# Designing a minibinder for a bacterial DUF2007 domain-containing protein

Target: MIEVFSTYSPGDIAVIKSVLDGEGLPYFFSGENISLMIAAGAYARLLVPDDQAGRVRDILQEMGFLKK

Starting binder: SAARTLAAFLKELRAAIKDFLRRDRDDDDPLVEELEREFDRVAADDVTSPADRVERLLRFFRRLRRVVRSDSNRRIVEREIEDWEKAKRRLERR

Co-folded model of the target and the binder:
């Protein structure tokens, strides 16, 4: 698993989860704590299998999370 | 599916919304229960696109911004609005 993105934003996490689930792509958010996100913010790291990282990065670039 | 994942995320967020309201207002304030019901309608499982659901969530946060009592809590809500507006735009690009 390698890190391809990180964020403090619950909106980012929700959107990325929704899109990757819709594509059937495996992922894991390390450090995620949704119950703390409204008040405290929690830094979450998006981890994906090495062999999917290119595909996931392409999706994130299309959506504007990563620069092209 | 993208729609089911977003609905599940909002159900998890529900506990954070409750905790936030309880910090800002008295435990027996009837507005707390009303806002919780309003949030539950946003999170309800229906046939709603992810972008439309985020727009409903934004309407909820804009109402919350108007009713929170402390300035620090209002700034938290304003950040949520900004972040979810970005999220909606990113969904619309896809």
């Amino acid at each position: 698993m390698i890190e391809v993105f990180s964020t403090y934003s619950p909106g980012d996490i929700a959107v990325i989860k929704s899109v990757l689930d819709g594509e059937g792509l495996p992922y894991f958010f390390s450090g995620e704590n949704i119950s703390l996100m409204i008040a405290a913010g929690a830094y979450a790291r998006l981890l994906v299998p090495d062999d999917q990282a290119g595909r996931v990065r392409d999706i994130l670039q299309e959506m504007g999370f990563l620069k092209k | 599916s993208a729609a089911r994942t977003l609905a599940a995320f909002l159900k998890e967020l529900r506990a954070a919304i409750k905790d936030f309201l309880r910090r800002d207002r008295d435990d027996d304030d009837p507005l707390v229960e009303e806002l919780e019901r309003e949030f539950d309608r946003v999170a309800a499982d229906d046939v709603t696109s992810p972008a439309d659901r985020v727009e409903r969530l934004l309407r909820f946060f804009r109402r919350l911004r108007r009713v929170v009592r402390s300035d620090s809590n209002r700034r938290i809500v304003e950040r949520e609005i900004e972040d979810w507006e970005k999220a909606k735009r990113r969904l619309e690009r896809r």

All the structures and binding effects below are predicted by computer, not measured.

## The binder's tail and helix 1

What would you anticipate from Arg79→Tyr + Leu91→Pro + Arg94→Tyr in the starting binder, our current lead? Arg79 has no stable contact, Leu91 rests on the target's Val15, and Arg94 lies against its Val19 and Met63, forming salt bridges with Glu23 and Glu62.

A large predicted decline, with no reliable binding pose. Proline may disrupt helix 4. As after any losing step, all the swaps are discarded.

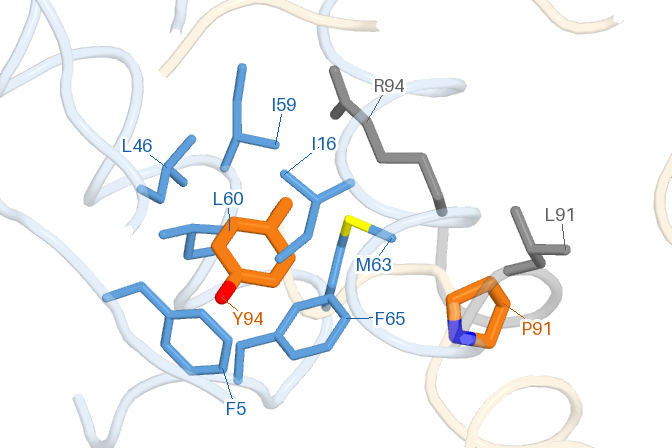
Arg94→Tyr and Leu91→Pro overlaid on the earlier pose near the target's Ile59, Met63 and Phe65, with old side chains gray, new ones orange and target residues blue. In every panel, a dashed line is a polar contact in that particular model; only those that persist from model to model count as bonds in the text.

How does Thr5→Glu + Leu6→Tyr + Arg94→Ser compare with the current lead? Thr5 meets the target's Lys17 and Ser18 and hydrogen-bonds to Asp21, Leu6 grazes Ala14 and Ser18, and Arg94 holds its salt bridges.

It is predicted to fall far short, and its placement is uncertain. Glu5 could repel the target's Asp21, while serine cannot match arginine's reach.

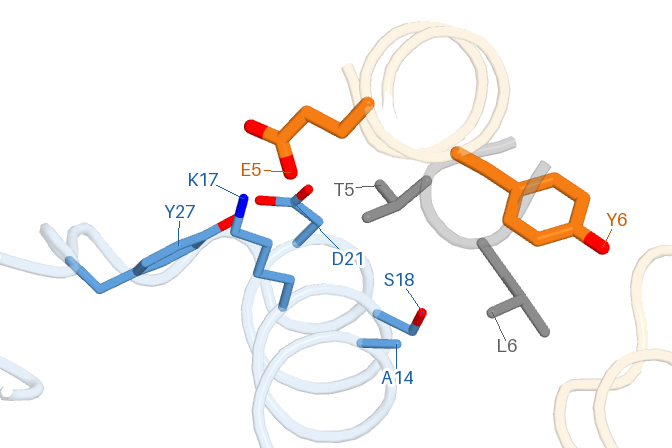
Thr5→Glu and Leu6→Tyr overlaid on the earlier pose near the target's Ala14, Lys17, Ser18 and Asp21.

## Around the target's Ile38 and Ser9

Suppose we introduce Ile76→Leu + Glu82→Arg + Lys86→Arg: what happens to binding? Of these, only Ile76 steadily touches the target, at Ile38.

Predicted binding increases greatly, making this the current lead. Leu76 merely brushes the target's Ile38 and Ala39, and neither arginine makes a lasting contact, so these contacts don't explain the gain. Added positive charge might suit this acidic target, but no single swap can be credited.

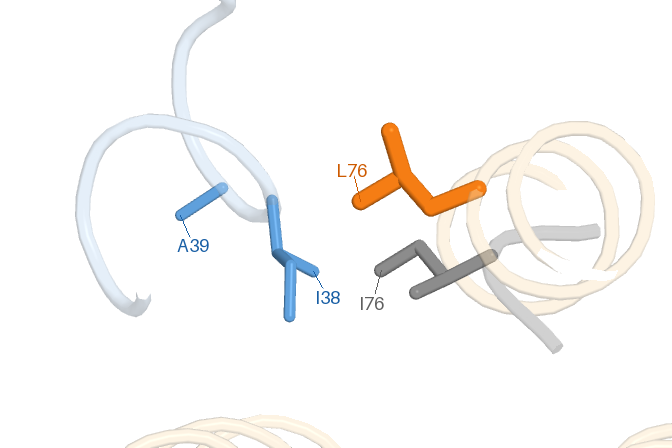
Ile76→Leu beside the target's Ile38 and Ala39.

Is Leu76→Gly + Asp83→Ser better, worse or the same? Leu76 skims the target's Ile38 and Ala39, and Asp83 sits against its Ser9.

Much worse, by prediction, with no dependable pose. Glycine may loosen helix 4, and serine may be too short to replace Asp83.

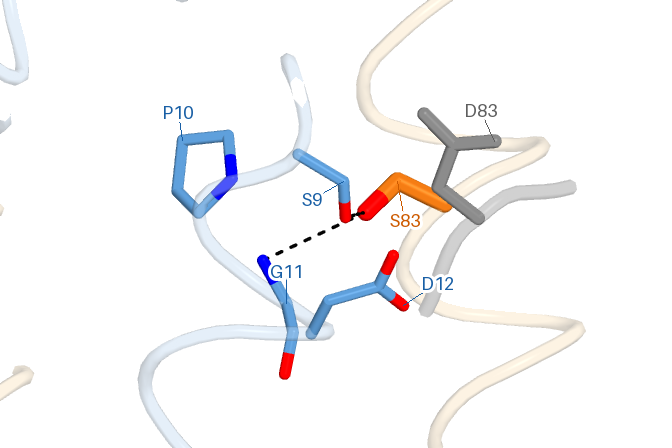
Asp83→Ser near the target's Ser9, Pro10, Gly11 and Asp12.

What would you expect from Leu13→Gln + Arg94→Asn? Leu13 lightly touches the target's Ile34 and Ile38, while Arg94 covers Val19 and Met63 and pairs with Glu23.

A predicted decline. Gln13 hydrogen-bonds to the target's Leu36 backbone, but Asn94 hardly reaches Glu62 and Met63, and the binder's Phe9 loses Ile13 and Ile34. The lost packing and salt bridge probably outweigh the new bonds.

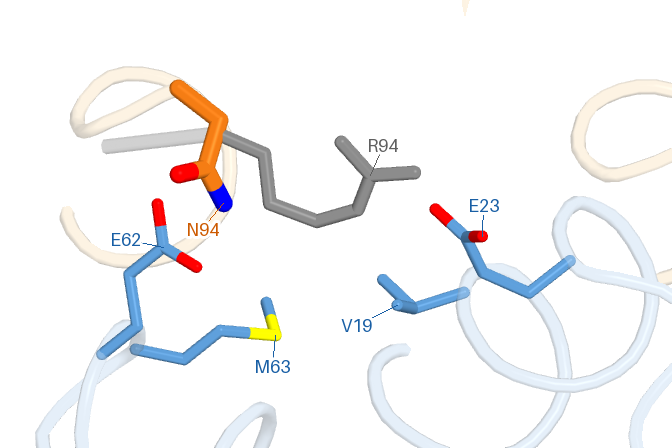
Arg94→Asn near the target's Val19, Glu23, Glu62 and Met63.

How does Glu12→Gln + Glu80→Asp measure up? Glu12 lies near a like charge, the target's Glu32, and Glu80 rests on its Pro10.

It falls short in predicted affinity. Gln12 removes the repulsion and meets the target's Ile34, but Asp80 gives up Pro10 and only grazes Met37 and Ile38. The binder's Asp83 and Ala87 also lose contacts, suggesting that helix 4 sits less snugly.

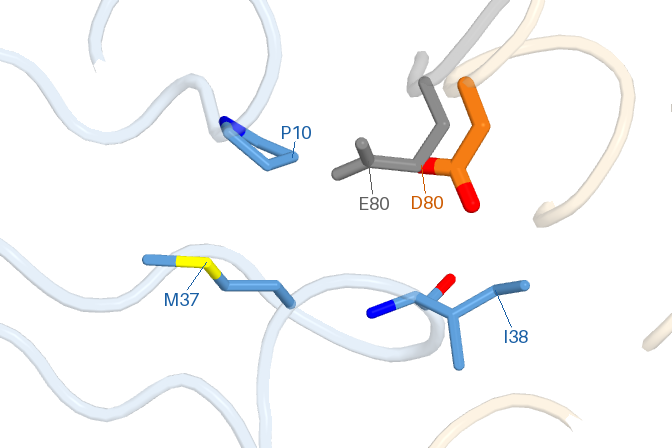
Glu80→Asp near the target's Pro10, Met37 and Ile38.

## The target's Pro10–Ala14 surface and its neighbors

What happens with Ala2→Gln + Trp84→His + Arg90→Lys? Ala2 touches the target's Ser18, Trp84 covers Pro10, Gly11 and Ala14, and Arg90 lies along Met63 to Phe65, hydrogen-bonding to the Gly64 backbone.

Predicted binding drops sharply, and no clear pose emerges. Histidine offers less nonpolar surface than tryptophan, and lysine has fewer hydrogen-bond donors than arginine. Either could matter.

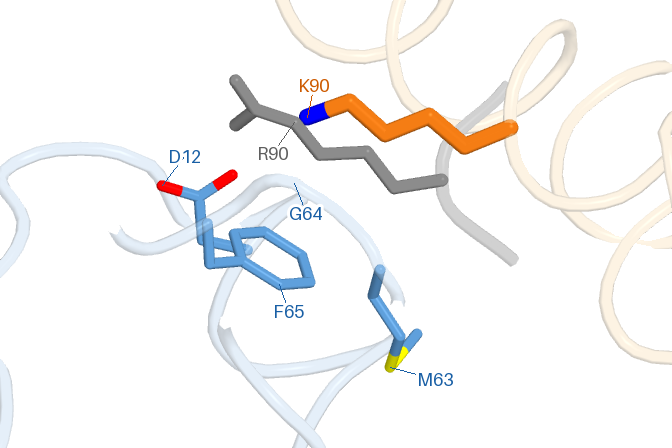
Arg90→Lys overlaid on the earlier pose near the target's Asp12, Met63, Gly64 and Phe65.

Is Arg23→Ala + Leu76→Ser + Glu80→His better, worse or unchanged? Arg23 and Leu76 both brush the target's Ala39, Leu76 also grazes Ile38, and Glu80 meets Pro10.

Far worse in the prediction. Ala23 loses touch, Ser76 skims the target's Ile38, and His80 lies against Pro10 and Ile38. These modest changes don't account for so large a loss.

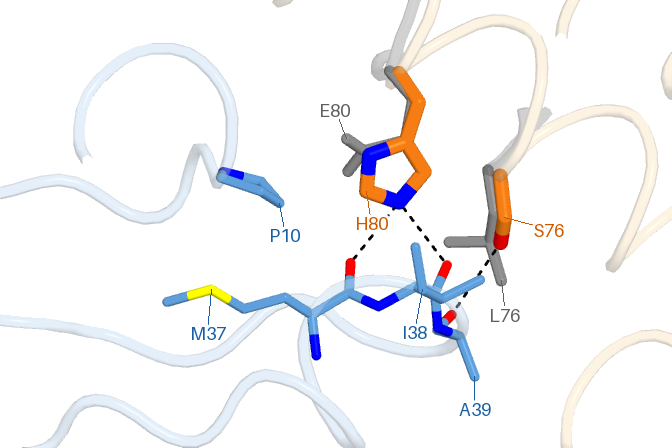
Glu80→His and Leu76→Ser near the target's Pro10, Ile38 and Ala39.

What would you anticipate from Ala2→Val + Phe9→Asp + Leu76→Ile? Ala2 meets the target's Ser18, Phe9 nestles among Pro10, Ile13, Ala14 and Ile34, and Leu76 borders Ile38 and Ala39.

A steep predicted decline, without a trustworthy pose. The likeliest cause is Asp9, which puts a charge on a nonpolar patch.

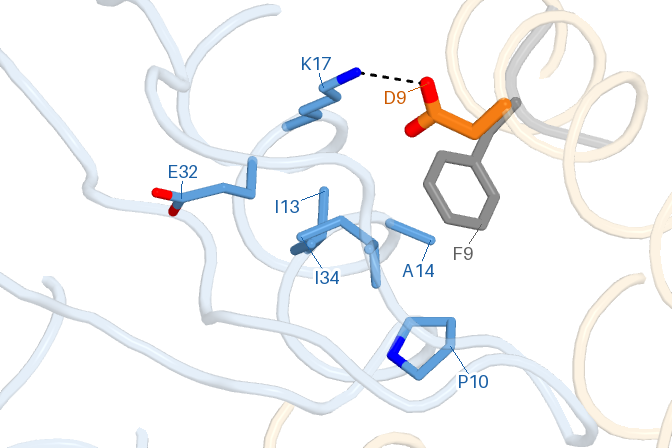
Phe9→Asp near the target's Pro10, Ile13, Ala14 and Ile34.

How does Phe9→Leu + Glu80→Asp compare with the current lead? Phe9 fills that same patch, sharing the target's Pro10 with Glu80.

It is predicted to fall well short, with no settled pose. Asp80 also appeared in an earlier, milder loss, which hints that leucine, though nonpolar, cannot replace the flat ring.

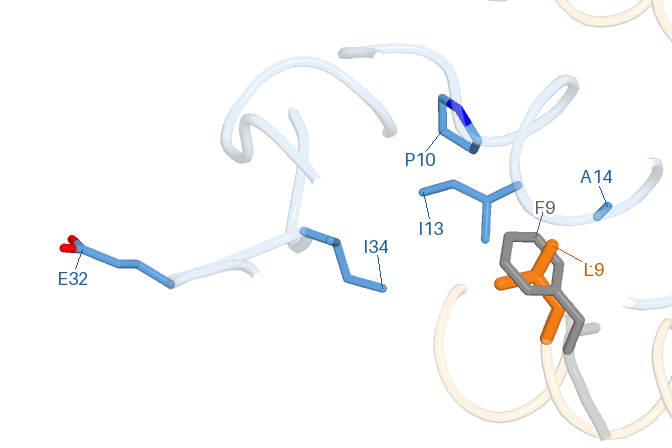
Phe9→Leu near the target's Pro10, Ile13, Ala14 and Ile34.

If we introduce Ala16→Leu + Glu80→Lys, what happens? Ala16 sits against the target's Ile34 and Ser35, and Glu80 against Pro10.

Modelled binding decreases greatly, and the pose is unresolved. Leucine may crowd a space suited to alanine, though the charge reversal at 80 could also be responsible.

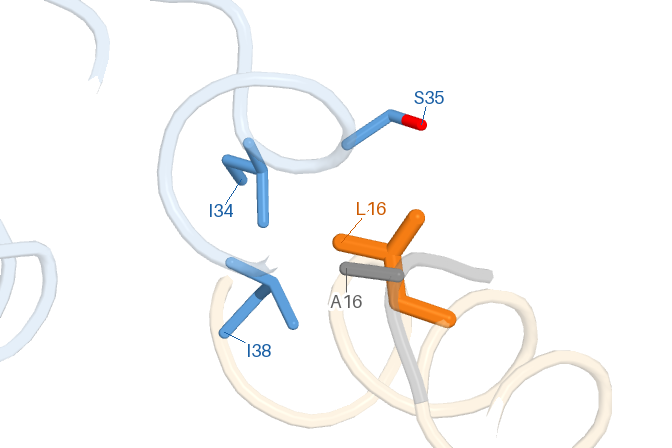
Ala16→Leu beside the target's Ile34, Ser35 and Ile38.

Is Leu6→Tyr + Asp19→His better, worse or the same? Leu6 just reaches the target's Ala14 and Ser18, and Asp19 hydrogen-bonds to Ser35.

Much worse, as computed. Tyr6 settles on the target's Ala14, but His19 makes no lasting contact, and the binder's Ala2 and Thr5 leave Ser18. The larger ring may displace helix 1 just as it loses a polar anchor.

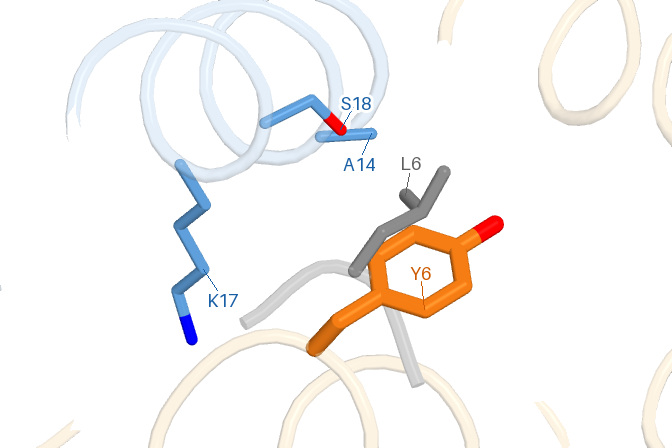
Leu6→Tyr near the target's Ala14, Lys17 and Ser18, with the old binder overlaid on the new pose.

What would you expect from Phe9→Tyr + Leu91→Phe + Arg94→His? Phe9 occupies its nonpolar patch, Leu91 touches the target's Val15, and Arg94 spans Val19, Glu23 and Met63.

A large predicted decline. Tyr9 keeps the patch and hydrogen-bonds to the target's Pro10 backbone, and Phe91 reaches Val15 and Ser18. However, His94 retains only Met63, and the binder's Ala87 and Arg90 lose contacts, so the trouble may lie along helix 4 and the tail.

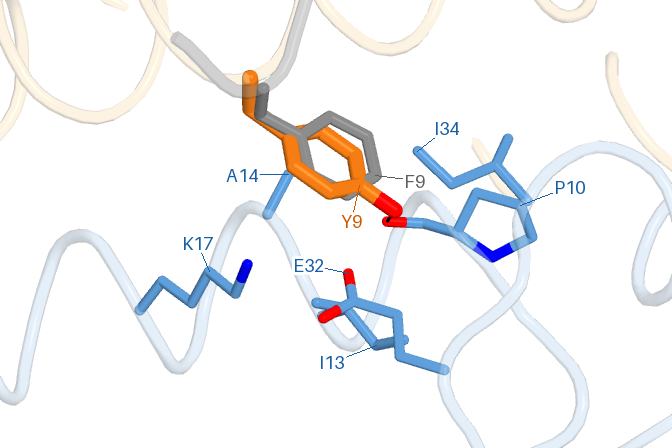
Phe9→Tyr near the target's Pro10, Ile13, Ala14 and Ile34.

## The target's Met63 region and the stretch around Ile34

How does Glu80→Lys + Ala87→Gly + Arg94→Tyr compare? Glu80 touches the target's Pro10, Ala87 fits against Gly11 and Val15, and Arg94 reaches Val19, Glu23 and Met63.

It falls far short in the prediction, with no credible pose. Glycine probably sacrifices packing and helix stability. With Lys80 present too, this says little about Tyr94.

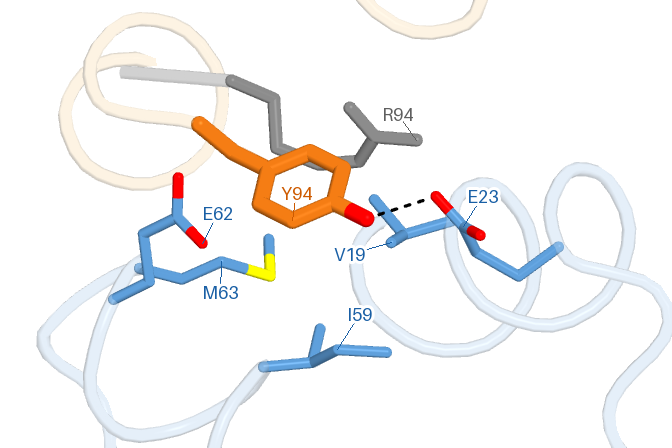
Arg94→Tyr near the target's Val19, Glu23, Ile59 and Met63.

What does Glu80→Lys + Asp83→Gln + Arg90→Gln do to binding? The old residues meet the target's Pro10, Ser9 and Met63–Phe65, respectively.

Predicted binding falls steeply, again without a reliable pose. Altering so much of helix 4's binding face, including Arg90's backbone hydrogen bond, may remove too much support.

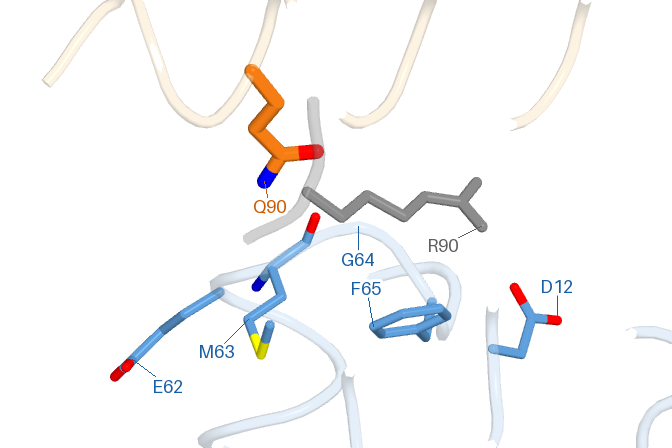
Arg90→Gln overlaid on the earlier pose near the target's Asp12, Met63, Gly64 and Phe65.

Is Leu6→Phe + Leu13→Lys + Ala16→Met better, worse or the same? Leu6 grazes the target's Ala14 and Ser18, Leu13 grazes Ile34 and Ile38, and Ala16 rests on Ile34 and Ser35.

Far worse, the prediction says. Phe6 meets the target's Ala14, Lys13 touches Met37 and hydrogen-bonds to the Ser35 backbone, and Met16 finds Leu36. Yet the binder's Phe9 loses Ile34, suggesting that the longer side chains disturb the fit here.

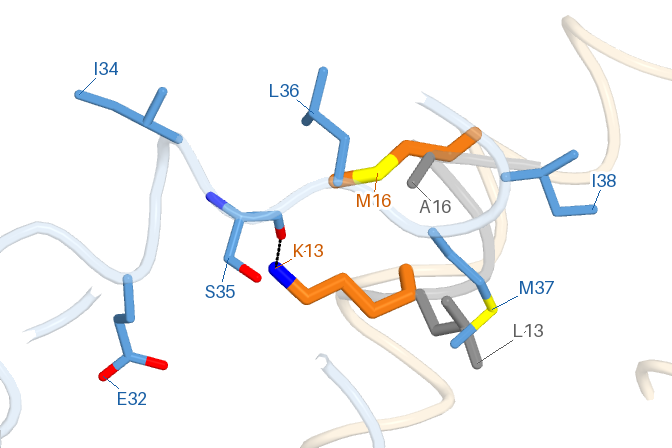
Ala16→Met and Leu13→Lys near the target's Ile34, Ser35, Leu36 and Met37.

What would you anticipate from Ala15→Gln + Arg94→Phe? Ala15 brushes the target's Ser35, while Arg94 lies on Val19 and Met63 and forms a salt bridge with Glu23.

A predicted improvement, and this becomes the current lead. Gln15 still only brushes Ser35, whereas Phe94 spreads across the target's Val19, Glu23, Ile59, Glu62 and Met63. Broader packing plausibly repays the lost salt bridge, though neither swap is tested alone.

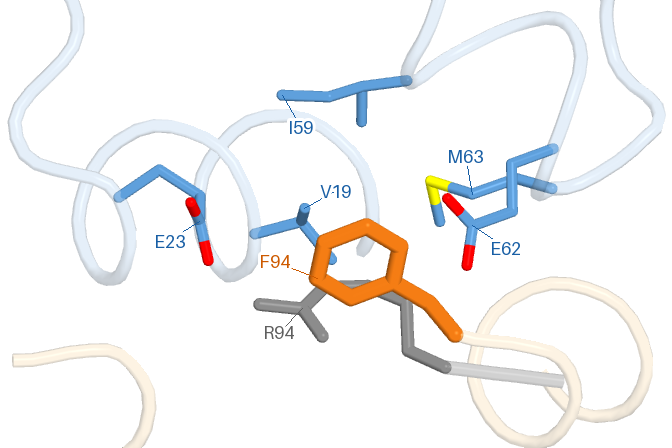
Arg94→Phe among the target's Val19, Glu23, Ile59, Glu62 and Met63.

How does Thr5→Trp + Arg86→Ser + Arg90→Thr compare with this lead? Thr5 touches the target's Lys17 and Ser18 and hydrogen-bonds to Asp21, Arg86 now forms a salt bridge with Asp12, and Arg90 holds Met63–Phe65.

It is predicted to fall far short. The pose shifts as Trp5 moves onto Phe9's patch and hydrogen-bonds to the target's Glu32. Ser86 loses contact, and Thr90 meets only Val15 and Met63. The new packing apparently cannot replace the lost anchors.

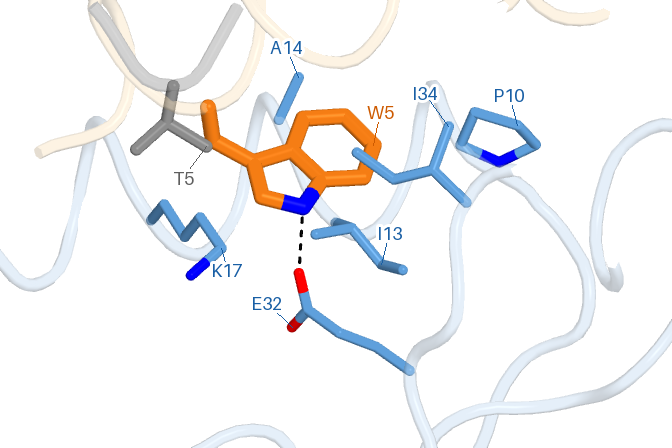
Thr5→Trp near the target's Pro10, Ile13, Ala14, Glu32 and Ile34, with the old binder overlaid on the new pose.

What happens if we introduce Ala16→Gln + Arg23→Met + Glu80→Tyr? Ala16 touches the target's Ile34 and Ser35, Arg23 skims Ala39, and Glu80 rests on Pro10 and Ile38.

Predicted binding decreases greatly. Gln16 keeps only the target's Ser35, Met23 meets Met37, and Tyr80 touches Pro10 and Leu36. The binder's Asp19 and Arg79 lose their hydrogen bonds to this stretch, perhaps because added bulk pushes it away.

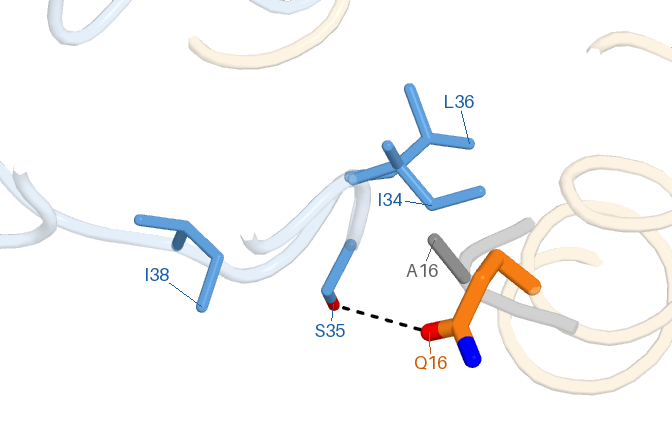
Ala16→Gln near the target's Ile34, Ser35, Leu36 and Ile38.

## What the target wants from a binder

The best design carries Ala15→Gln + Ile76→Leu + Glu82→Arg + Lys86→Arg + Arg94→Phe. It is predicted to bind far better than the start, with a confidently modelled interface.

Its sequence: SAARTLAAFLKELRQAIKDFLRRDRDDDDPLVEELEREFDRVAADDVTSPADRVERLLRFFRRLRRVVRSDSNRRLVEREIRDWERAKRRLERF

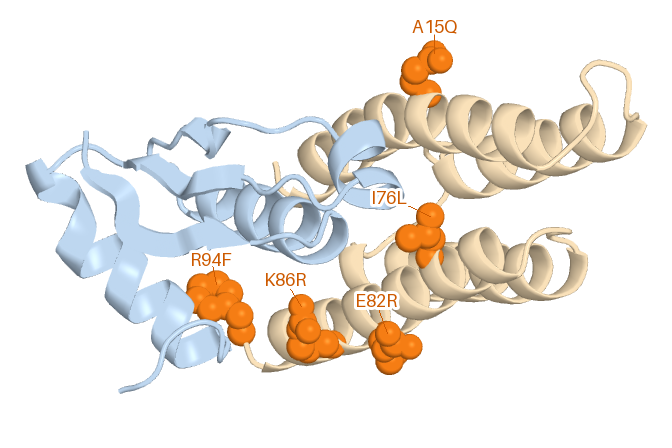
The final complex, with the target pale blue, the binder pale orange and side chains that differ from the start as orange spheres.

Because the swaps come in groups, preferences at single positions are inferences. The predictions favor aromatic rings on the target's nonpolar surfaces: Phe9 on Pro10, Ile13, Ala14 and Ile34, Trp84 over Pro10, Gly11 and Ala14, and Phe94 against Val19, Ile59 and Met63. Binder positions 2, 16 and 87 appear to suit alanine, and 76 and 91 leucine.

Around that packing, the predictions favor polar anchors. The binder's Thr5 bonds to the target's Asp21, Asp19 to Ser35, and Arg86 to Asp12, while Arg79, Arg90 and Arg93 bond to the target's backbone. Glu80 and Asp83 are best kept beside the target's Pro10 and Ser9.

The predictions disfavor proline or glycine in helix 4, a charge at binder position 9, bulk at 5, 6 or 16, and short polar residues at 94. New contacts do not appear to help when they displace these established ones.